The target is the PhnA protein from Zooshikella.

Target sequence: MAKGFQRDVLRKQQLENFTRELVRRYSAQCELCGARKTKLTVFEVPPVSTEINIEHCILLCETCLQQISHPKLRNIDHWRCLATAVWSEHLAAQVMAVMLTRYFAKEYDWAANLEDTLYLSPEADQWLSEIESFV

Starting nanobody (VHH) sequence: QVQLVESGGGLVQAGGSLRLSCTASGRTFGLFSMAWFRQAPGKEREFLATVILIVGNTYYMDSVKGRFTISRDKGKNTVYLQMDSLKPEDTAVYYCTAVSAYTFLPLYWGQGTQVTVSS

Folding the sequences together gives this model.
């Protein structure tokens, strides 16, 4: 029985199938930093479940993906874009932006100030609460 | 809940190569990425490279770019660090880590494997 690779390949392929629809919905740009005319990768906003859901997916440029991949690669100057992204009309993108804002708020005053200005919908609040309760 | 086990360390002459392995077991579905760090005596831990598990994207620190390659096994929860053109300065304990898909923070660390590069 094929395991591991076949599962990862299938999931990656399923996520890539969302690309055209996400591009159509959200203006062919990175949904965190707004980068355009660059490679965009489908990214799953936590919590990640066994079933994929396009409503939990956003498009990210290579720079944002690199920045998220590990804390040691995160450059705070890059994340000034969160001041815009936290107001995204795309719920999943907004949730991801708020998560990152809260992460940086622990060390950076501008992010803490940004967090203090937020008024989140019940749906965004619930989503963020689900992420926090998993840990 | 997740255990990481490194292997493949050892003694090698300068200019040589080694391949490190890190295998994750337990509840690995919630892992987002895996990474390699190293720590030389008297120094802080140094991040080297990371791979995002589902999408496969890899990223490297400039100090090892072109010499080290991180990859993942196609059929297992295993990542590798291929180290080429080794220098005495690469002597360190090498650690595997895993980043949670929920917090995007390193939650799990292996015990490390020693790499010693002789001149």
């Amino acid at each position: 029985m094929a395991k591991g690779f076949q599962r990862d390949v299938l999931r990656k392929q399923q996520l890539e199938n969302f690309t055209r629809e996400l591009v159509r919905r959200y203006s062919a740009q990175c949904e965190l930093c707004g980068a355009r005319k660059t490679k965009l990768t489908v990214f799953e906003v936590p919590p990640v479940s066994t079933e994929i859901n396009i409503e939990h997916c956003i498009l990210l440029c290579e720079t944002c993906l690199q920045q998220i991949s590990h804390p040691k690669l995160r450059n705070i100057d890059h994340w000034r874009c969160l001041a815009t992204a936290v107001w995204s009309e795309h719920l999943a993108a907004q949730v991801m932006a708020v998560m990152l804002t809260r992460y940086f708020a622990k060390e950076y005053d501008w992010a803490a100030n940004l967090e203090d200005t937020l008024y989140l919908s019940p749906e965004a609040d619930q989503w963020l609460s689900e992420i926090e309760s998993f840990v | 809940q997740v255990q990481l086990v490194e292997s493949g360390g050892g003694l090698v002459q300068a200019g040589g190569s080694l391949r490190l392995s890190c295998t994750a077991s337990g509840r690995t579905f919630g892992l987002f990425s895996m990474a390699w760090f190293r720590q030389a005596p008297g120094k802080e831990r140094e991040f080297l490279a990371t791979v995002i598990l589902i999408v496969g994207n890899t990223y490297y620190m400039d100090s090892v770019k072109g010499r080290f390659t991180i990859s993942r096994d196609k059929g297992k929860n295993t990542v590798y660090l291929q180290m080429d053109s080794l220098k005495p300065e690469d002597t360190a304990v090498y650690y595997c880590t895993a980043v949670s898909a929920y917090t995007f923070l390193p939650l799990y660390w292996g015990q490390g494997t020693q790499v010693t590069v002789s001149s």

Every structure and binding outcome described here is a computational prediction, not a measurement.

## Round 1: V55T

V55T, in the binder's CDR2, is predicted to diminish binding sharply. The backbone of Val55 hydrogen-bonds to target Lys12, whereas Thr55 only grazes Lys12 and Thr41. Framework contacts with target His70 and Lys72 also drop away. Threonine is close to valine in size, so its hydroxyl may be changing how the loop sits. The starting sequence remains the baseline.

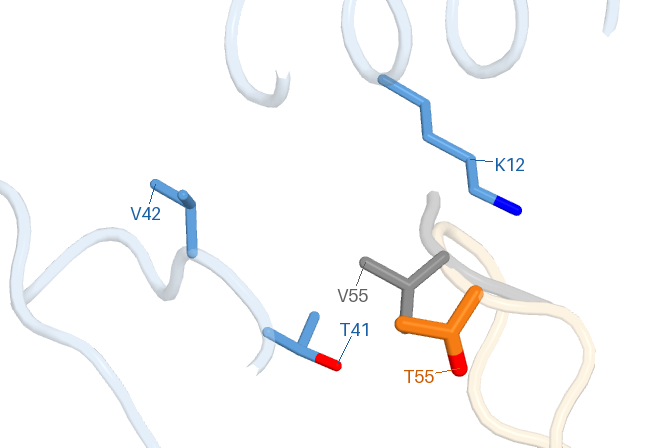
V55T beside target Lys12, Thr41 and Val42, with the old side chain in gray, the new one in orange and target residues in blue. In every panel, a dashed line is a polar contact in that particular model; the text goes by what most predictions agree on, which may be fewer bonds.

## Round 2: F32Y

With F32Y in CDR1, computed binding goes down. Either ring rests against target Phe43, Ile68 and Ser69, although binder Thr50 now loses touch with target His70. A plausible cost is placing a hydroxyl in a largely hydrophobic patch without a hydrogen-bond partner. Phe32 stays.

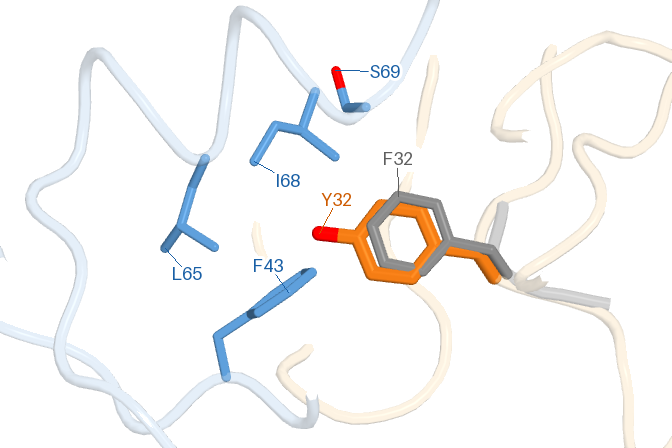
F32Y among target Phe43, Leu65, Ile68 and Ser69.

## Round 3: F32K

F32K is predicted to be strongly deleterious. Lys32 still reaches target Phe43 but gives up Ile68 and Ser69. In the binder's CDR3, Tyr102 loses its hydrogen bond to the target Val48 backbone, and Phe104 separates from target Phe43 and Pro46. Together with round 2, this suggests that position 32 needs a nonpolar ring, and the baseline keeps it.

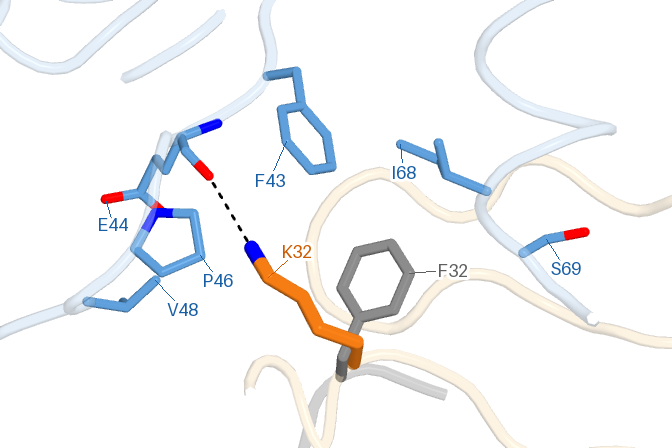
F32K with nearby target residues, including Phe43, Ile68 and Ser69.

## Round 4: Y102I

The CDR3 substitution Y102I is predicted to be neutral. Tyr102 lies against target Pro47 and Phe134 and hydrogen-bonds to the Val48 backbone. Isoleucine instead meets Ile131, Glu132 and Val135 at the target's C-terminal end, while binder Phe29 lets go of target Thr50. The new contacts seem to roughly offset the old ones, and the baseline is unchanged.

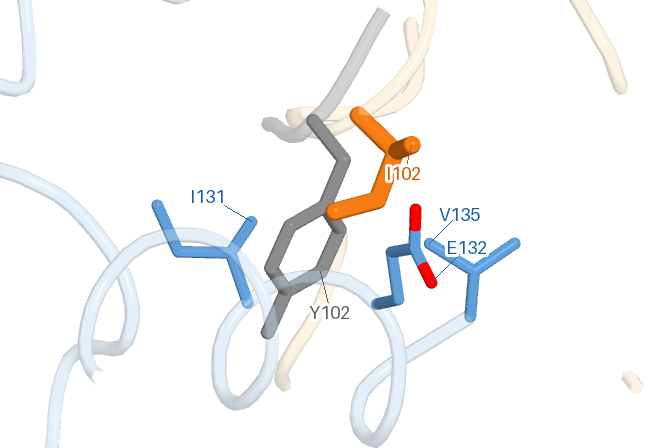
Y102I near target Ile131, Glu132 and Val135, with the old binder overlaid on the new pose.

## Round 5: F29P

F29P, in CDR1, leaves computed binding about level. Phe29 covers target Arg11, Val48, Ser49 and Thr50, while proline touches Arg7 instead. Binder Tyr102 loses its hydrogen bond to target Val48, but a backbone hydrogen bond appears between binder Lys76 and target Phe5, which may compensate. The substitution is not carried forward.

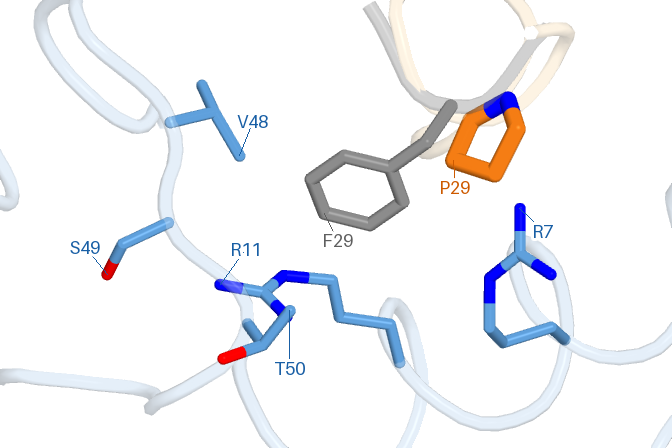
F29P alongside target Arg7, Arg11, Val48, Ser49 and Thr50.

## Round 6: L105E

L105E, in CDR3, is predicted to boost binding. Leucine and glutamate both lean on target Tyr103, so the contacts alone don't explain the gain. One possibility is that glutamate's methylene groups preserve the packing while its carboxylate is better suited to nearby water or the tyrosine hydroxyl. L105E becomes part of the baseline.

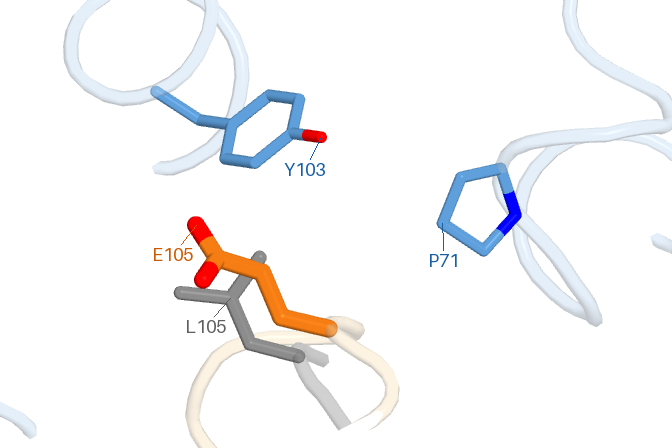
L105E next to target Pro71 and Tyr103.

## Round 7: Y102R

Computed binding falls steeply with Y102R. In this baseline, Tyr102 sits against target Pro47 and Phe134. Arginine leaves Pro47 for Ile131 and Glu132 and hydrogen-bonds to the Phe134 backbone, while binder Thr103 loses target Val135. A flexible, charged chain apparently cannot replace the ring's packing, even with a glutamate close by. Tyr102 is retained.

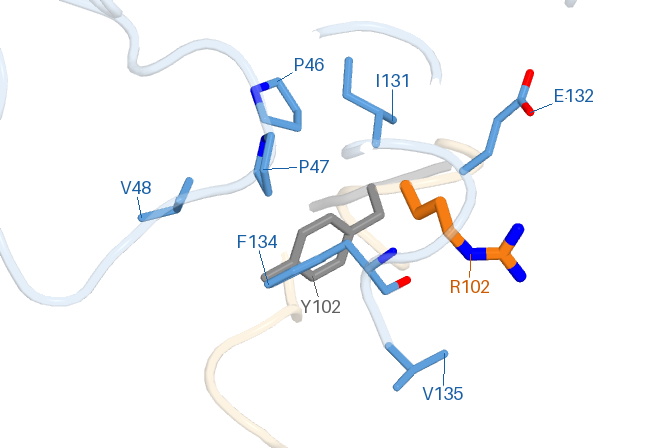
Y102R with surrounding target residues, including Pro47, Ile131, Glu132 and Phe134.

## Round 8: T50V

T50V, in CDR2, is predicted to diminish binding greatly. Binder Thr50 only brushes target Ser69 and Leu73 in this baseline, and valine makes no consistent contact. Yet the pose shifts, parting binder Asn57 from target Leu65 and binder Phe104 from target Phe43 and Pro46. The threonine hydroxyl may support the binder's own local structure, though the contacts don't establish this. The substitution is dropped.

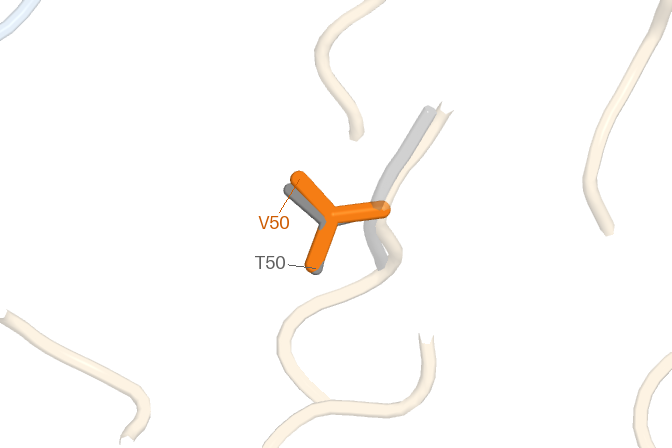
T50V with the old binder overlaid on the new pose and no target residue near enough to draw.

## Round 9: T50Y

T50Y is predicted to be highly deleterious. The larger side chain reaches target Gln66, Ser69 and Leu73, but binder Ile52 loses Ser69, and framework residues Phe37 and Phe47 both lose target Lys72. The ring probably makes its contacts by crowding its neighbors. With valine also disfavored, small size and polarity may both matter here, and threonine stays.

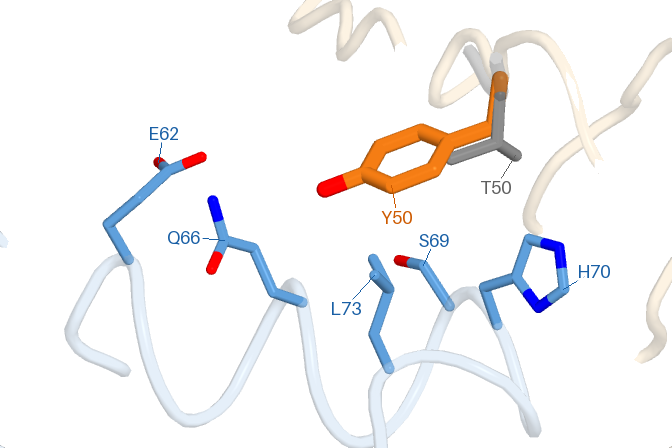
T50Y facing target Glu62, Gln66, Ser69, His70 and Leu73.

## Round 10: P106L

P106L, in CDR3, makes little difference to computed binding. Pro106 nestles against target Pro71, whereas leucine only skims His70 and Pro71. Elsewhere, binder Arg72 trades a salt bridge with target Asp8 for contact with Phe5, and binder Lys76 gains a backbone hydrogen bond to that same residue. These changes may cancel out. The baseline keeps Pro106.

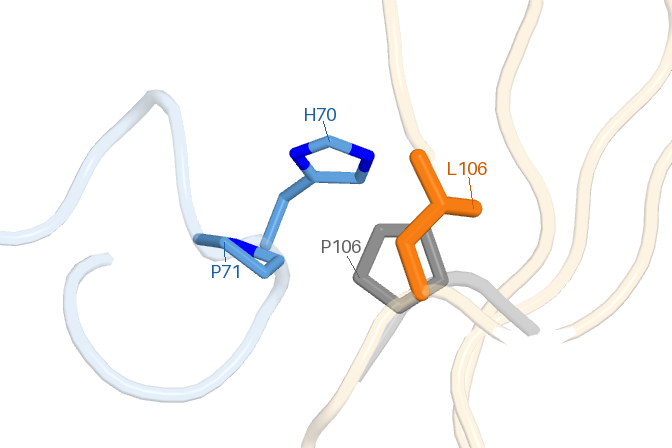
P106L beside target His70 and Pro71.

## Round 11: T103Y

The CDR3 substitution T103Y is predicted to diminish binding. Both side chains touch target Val135, so the added bulk finds no new partner. Binder Phe104 gains target Leu100 and Tyr103, but CDR2 loses its hydrogen bond to target Lys12 and contacts with Leu65 and Ser69. The cost may therefore arise elsewhere in the interface. Binder Thr103 remains.

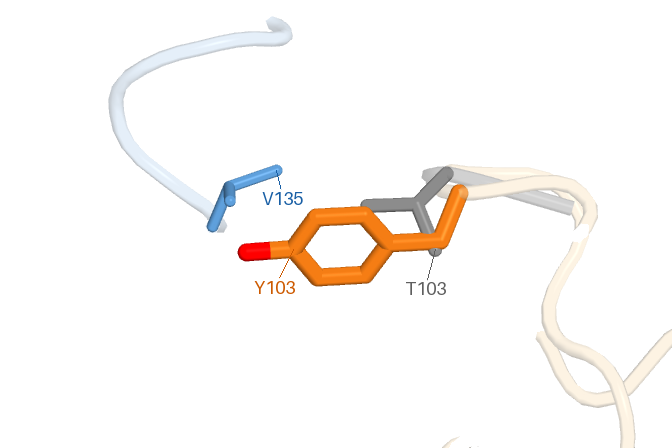
T103Y against target Val135.

## Round 12: Y59L

Y59L, in CDR2, is predicted to be neutral. Tyr59 hydrogen-bonds to target Glu62 and lies along Glu62, Gln66, Ser69 and Leu73. Leucine holds on to Gln66 and Leu73. Other contacts rearrange, with binder Phe32 gaining target Leu65 and binder Val55 losing its bond to target Lys12. The tyrosine's hydrogen bond looks dispensable, but with no gain from leucine, Tyr59 stays.

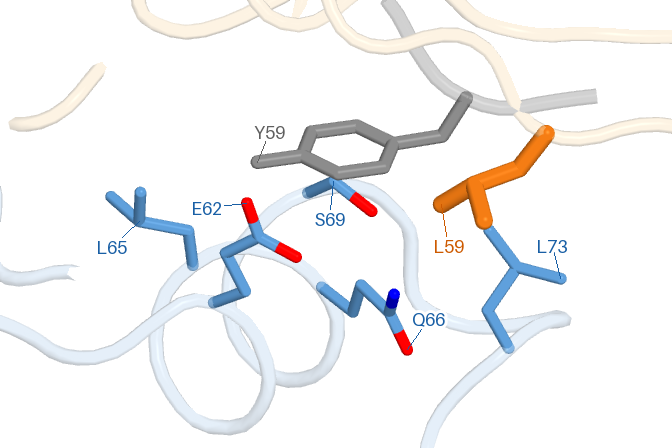
Y59L along target Glu62, Leu65, Gln66, Ser69 and Leu73.

## Round 13: F29G

Computed binding goes down with F29G. Phe29 rests on target Val48, Ser49 and Thr50, while glycine has no lasting partner, and the hydrogen bond from binder Val55 to target Lys12 also disappears. Proline was tolerated on the earlier baseline, so the missing ring may not be the whole explanation: glycine could also leave CDR1 too flexible. Phe29 is kept.

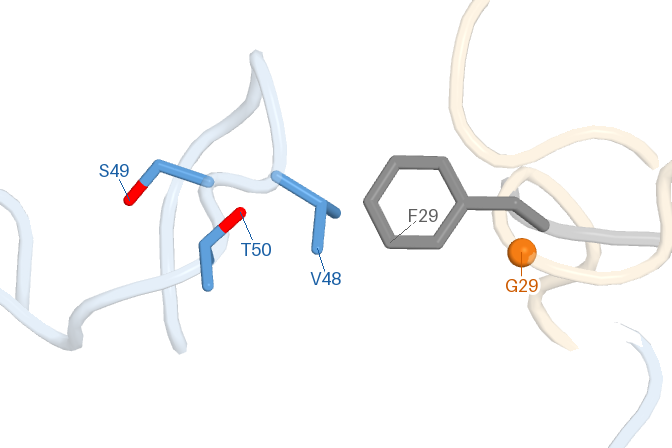
F29G near target Val48, Ser49 and Thr50.

## Round 14: Y102K

Y102K brings a large drop in predicted binding. Lysine contacts target Glu132 and Phe134 and hydrogen-bonds to their backbones, but abandons the tyrosine's contact with Pro47. As with arginine, binder Thr103 comes away from target Val135. New hydrogen bonds again seem a poor exchange for the ring, perhaps because a charged group must shed water to make them. The baseline stands.

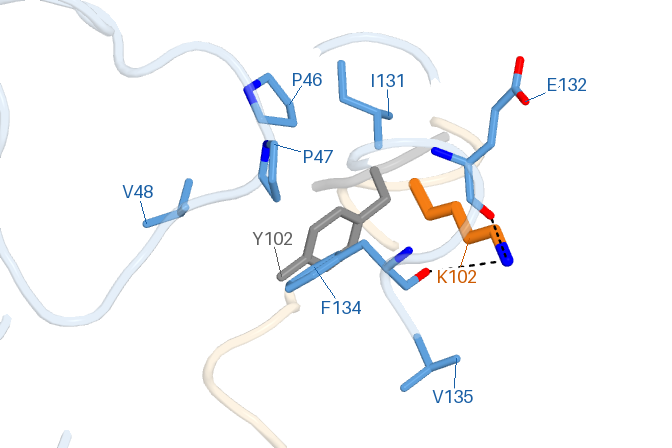
Y102K among target residues including Pro47, Glu132, Phe134 and Val135.

## Round 15: A101I

A101I, in CDR3, is predicted to be beneficial. Alanine hardly reaches target Pro46 and Val48, whereas isoleucine fits against Phe43 and Pro46. Binder Phe104 leaves those same residues and engages target Leu100 and Tyr103. Binder Tyr102 adds target Ile131, although binder Thr103 loses target Val135. The branched side chain appears to fill spare hydrophobic space and let the neighboring rings settle differently. A101I joins L105E in the baseline.

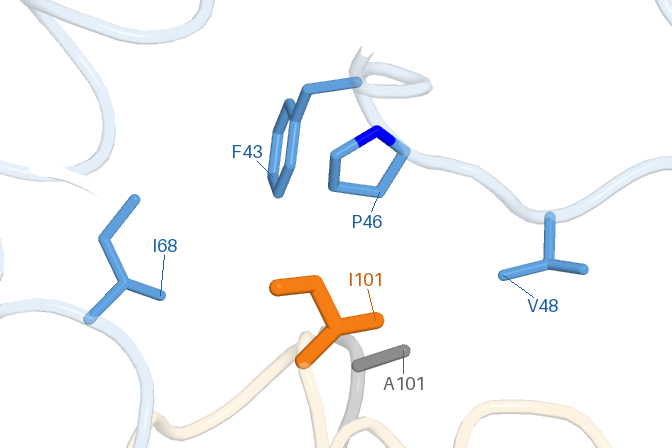
A101I with target Phe43, Pro46, Val48 and Ile68.

## Round 16: Y102R

On the updated baseline, Y102R is predicted to be strongly deleterious. Tyr102 now spans target Pro46, Pro47, Ile131 and Phe134 and hydrogen-bonds to the Val48 backbone. Arginine exchanges all of this for contact with Glu132. The pose shifts, and binder Ile101 loses target Phe43, suggesting that the tyrosine helps seat CDR3. The substitution is discarded.

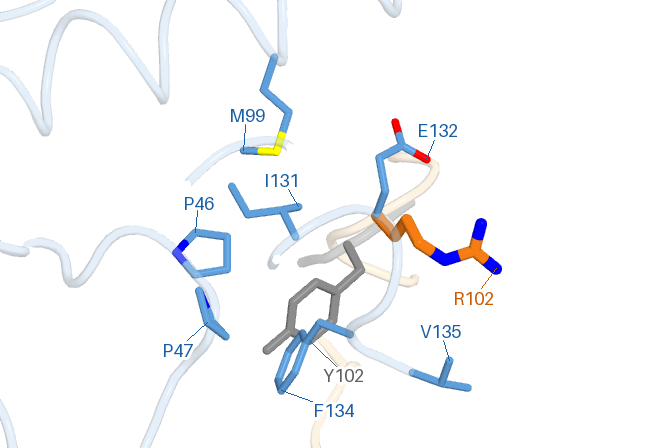
Y102R amid target residues including Pro46, Pro47, Glu132 and Phe134.

## Round 17: Y102G

With Y102G, computed binding goes down sharply. Glycine makes only glancing contact with target Met99, Ile131 and Val135, and the ring's packing and hydrogen bond are gone. The rest of the interface is essentially unchanged, which points to the tyrosine side chain itself, although extra loop flexibility could contribute. Tyr102 stays.

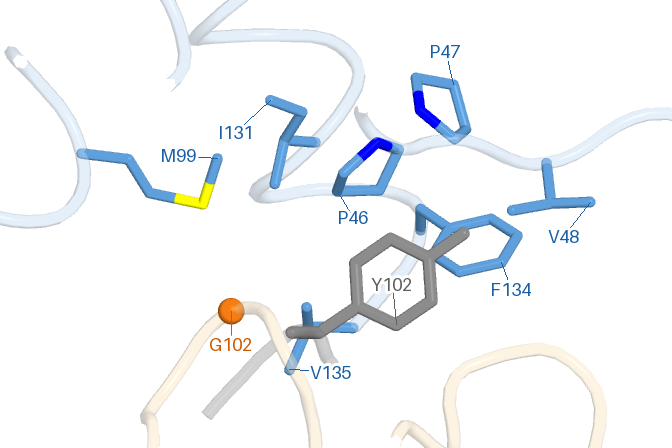
Y102G with target residues including Pro47, Val48, Met99, Ile131 and Val135.

## Round 18: Y102I

Y102I is predicted to diminish binding severely on this baseline. Isoleucine touches target Ile131 and Val135 but gives up Pro46, Pro47, Phe134 and the hydrogen bond to Val48, and it is not kept. The same substitution was neutral in round 4, before L105E and A101I. Tyrosine is now more extensively packed, so there is probably more to lose. A substitution tolerated in one background needs checking again when its neighbors change.

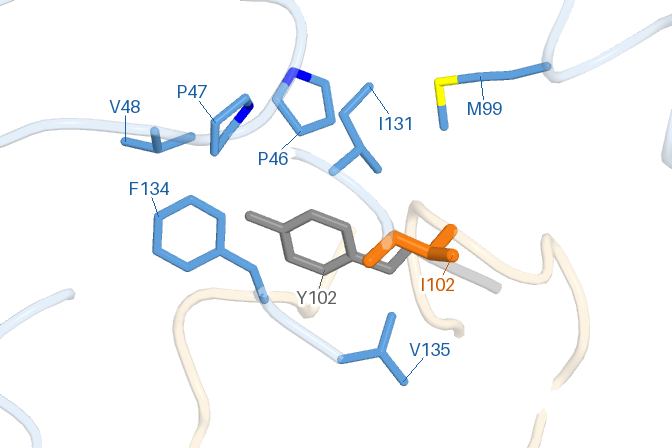
Y102I near target residues including Pro46, Pro47, Ile131 and Val135.

## The resulting design and what the target wants

The best design is A101I+L105E. It is predicted to bind far better than the starting nanobody, and its interface is modelled with confidence.

Final sequence: QVQLVESGGGLVQAGGSLRLSCTASGRTFGLFSMAWFRQAPGKEREFLATVILIVGNTYYMDSVKGRFTISRDKGKNTVYLQMDSLKPEDTAVYYCTAVSIYTFEPLYWGQGTQVTVSS

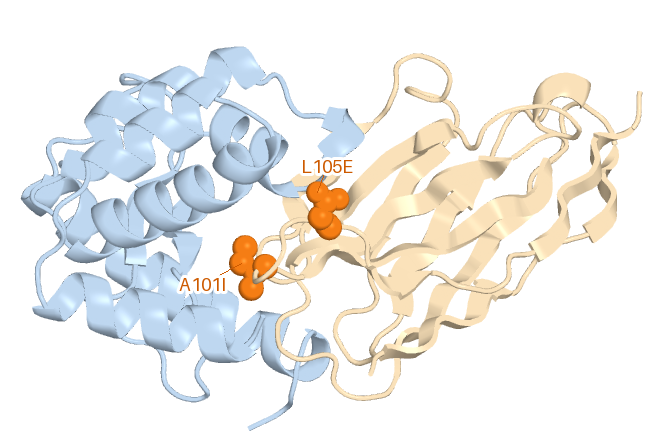
The final complex, with the target in pale blue, the binder in pale orange and the A101I+L105E side chains as orange spheres.

The predictions favor a CDR3 that covers the target's hydrophobic surface closely. That means a branched aliphatic side chain at 101 against target Phe43 and Pro46, and tyrosine at 102 bridging the target's Pro46 to Val48 loop and its C-terminal helix. At 105 they prefer glutamate to leucine, and in the final model it hydrogen-bonds to target Tyr103. Binder Phe104 contacts target Ile68, Met96, Met99, Leu100 and Tyr103, though no substitution tests its importance.

Outside CDR3, the models favor phenylalanine at 32 against target Phe43 and Ile68, the small polar threonine at 50, and valine at 55, whose backbone bonds to target Lys12. Framework Phe37 and Phe47 lie against target His70 and Lys72, and binder Arg72 forms a salt bridge with target Asp8, but these are also untested. Binder positions 29, 59 and 106 show some latitude, accepting proline, leucine and leucine respectively on the baselines where they were tried.

The predictions argue against positive charge at binder positions 32 and 102, glycine at 29 or 102, and tyrosine at 32, 50 or 103. They also disfavor isoleucine at 102 once Ile101 and Glu105 are present. Even exchanging valine and threonine at 50 or 55 carries a large computed cost, so similar shape alone is a poor guide to what this interface accepts.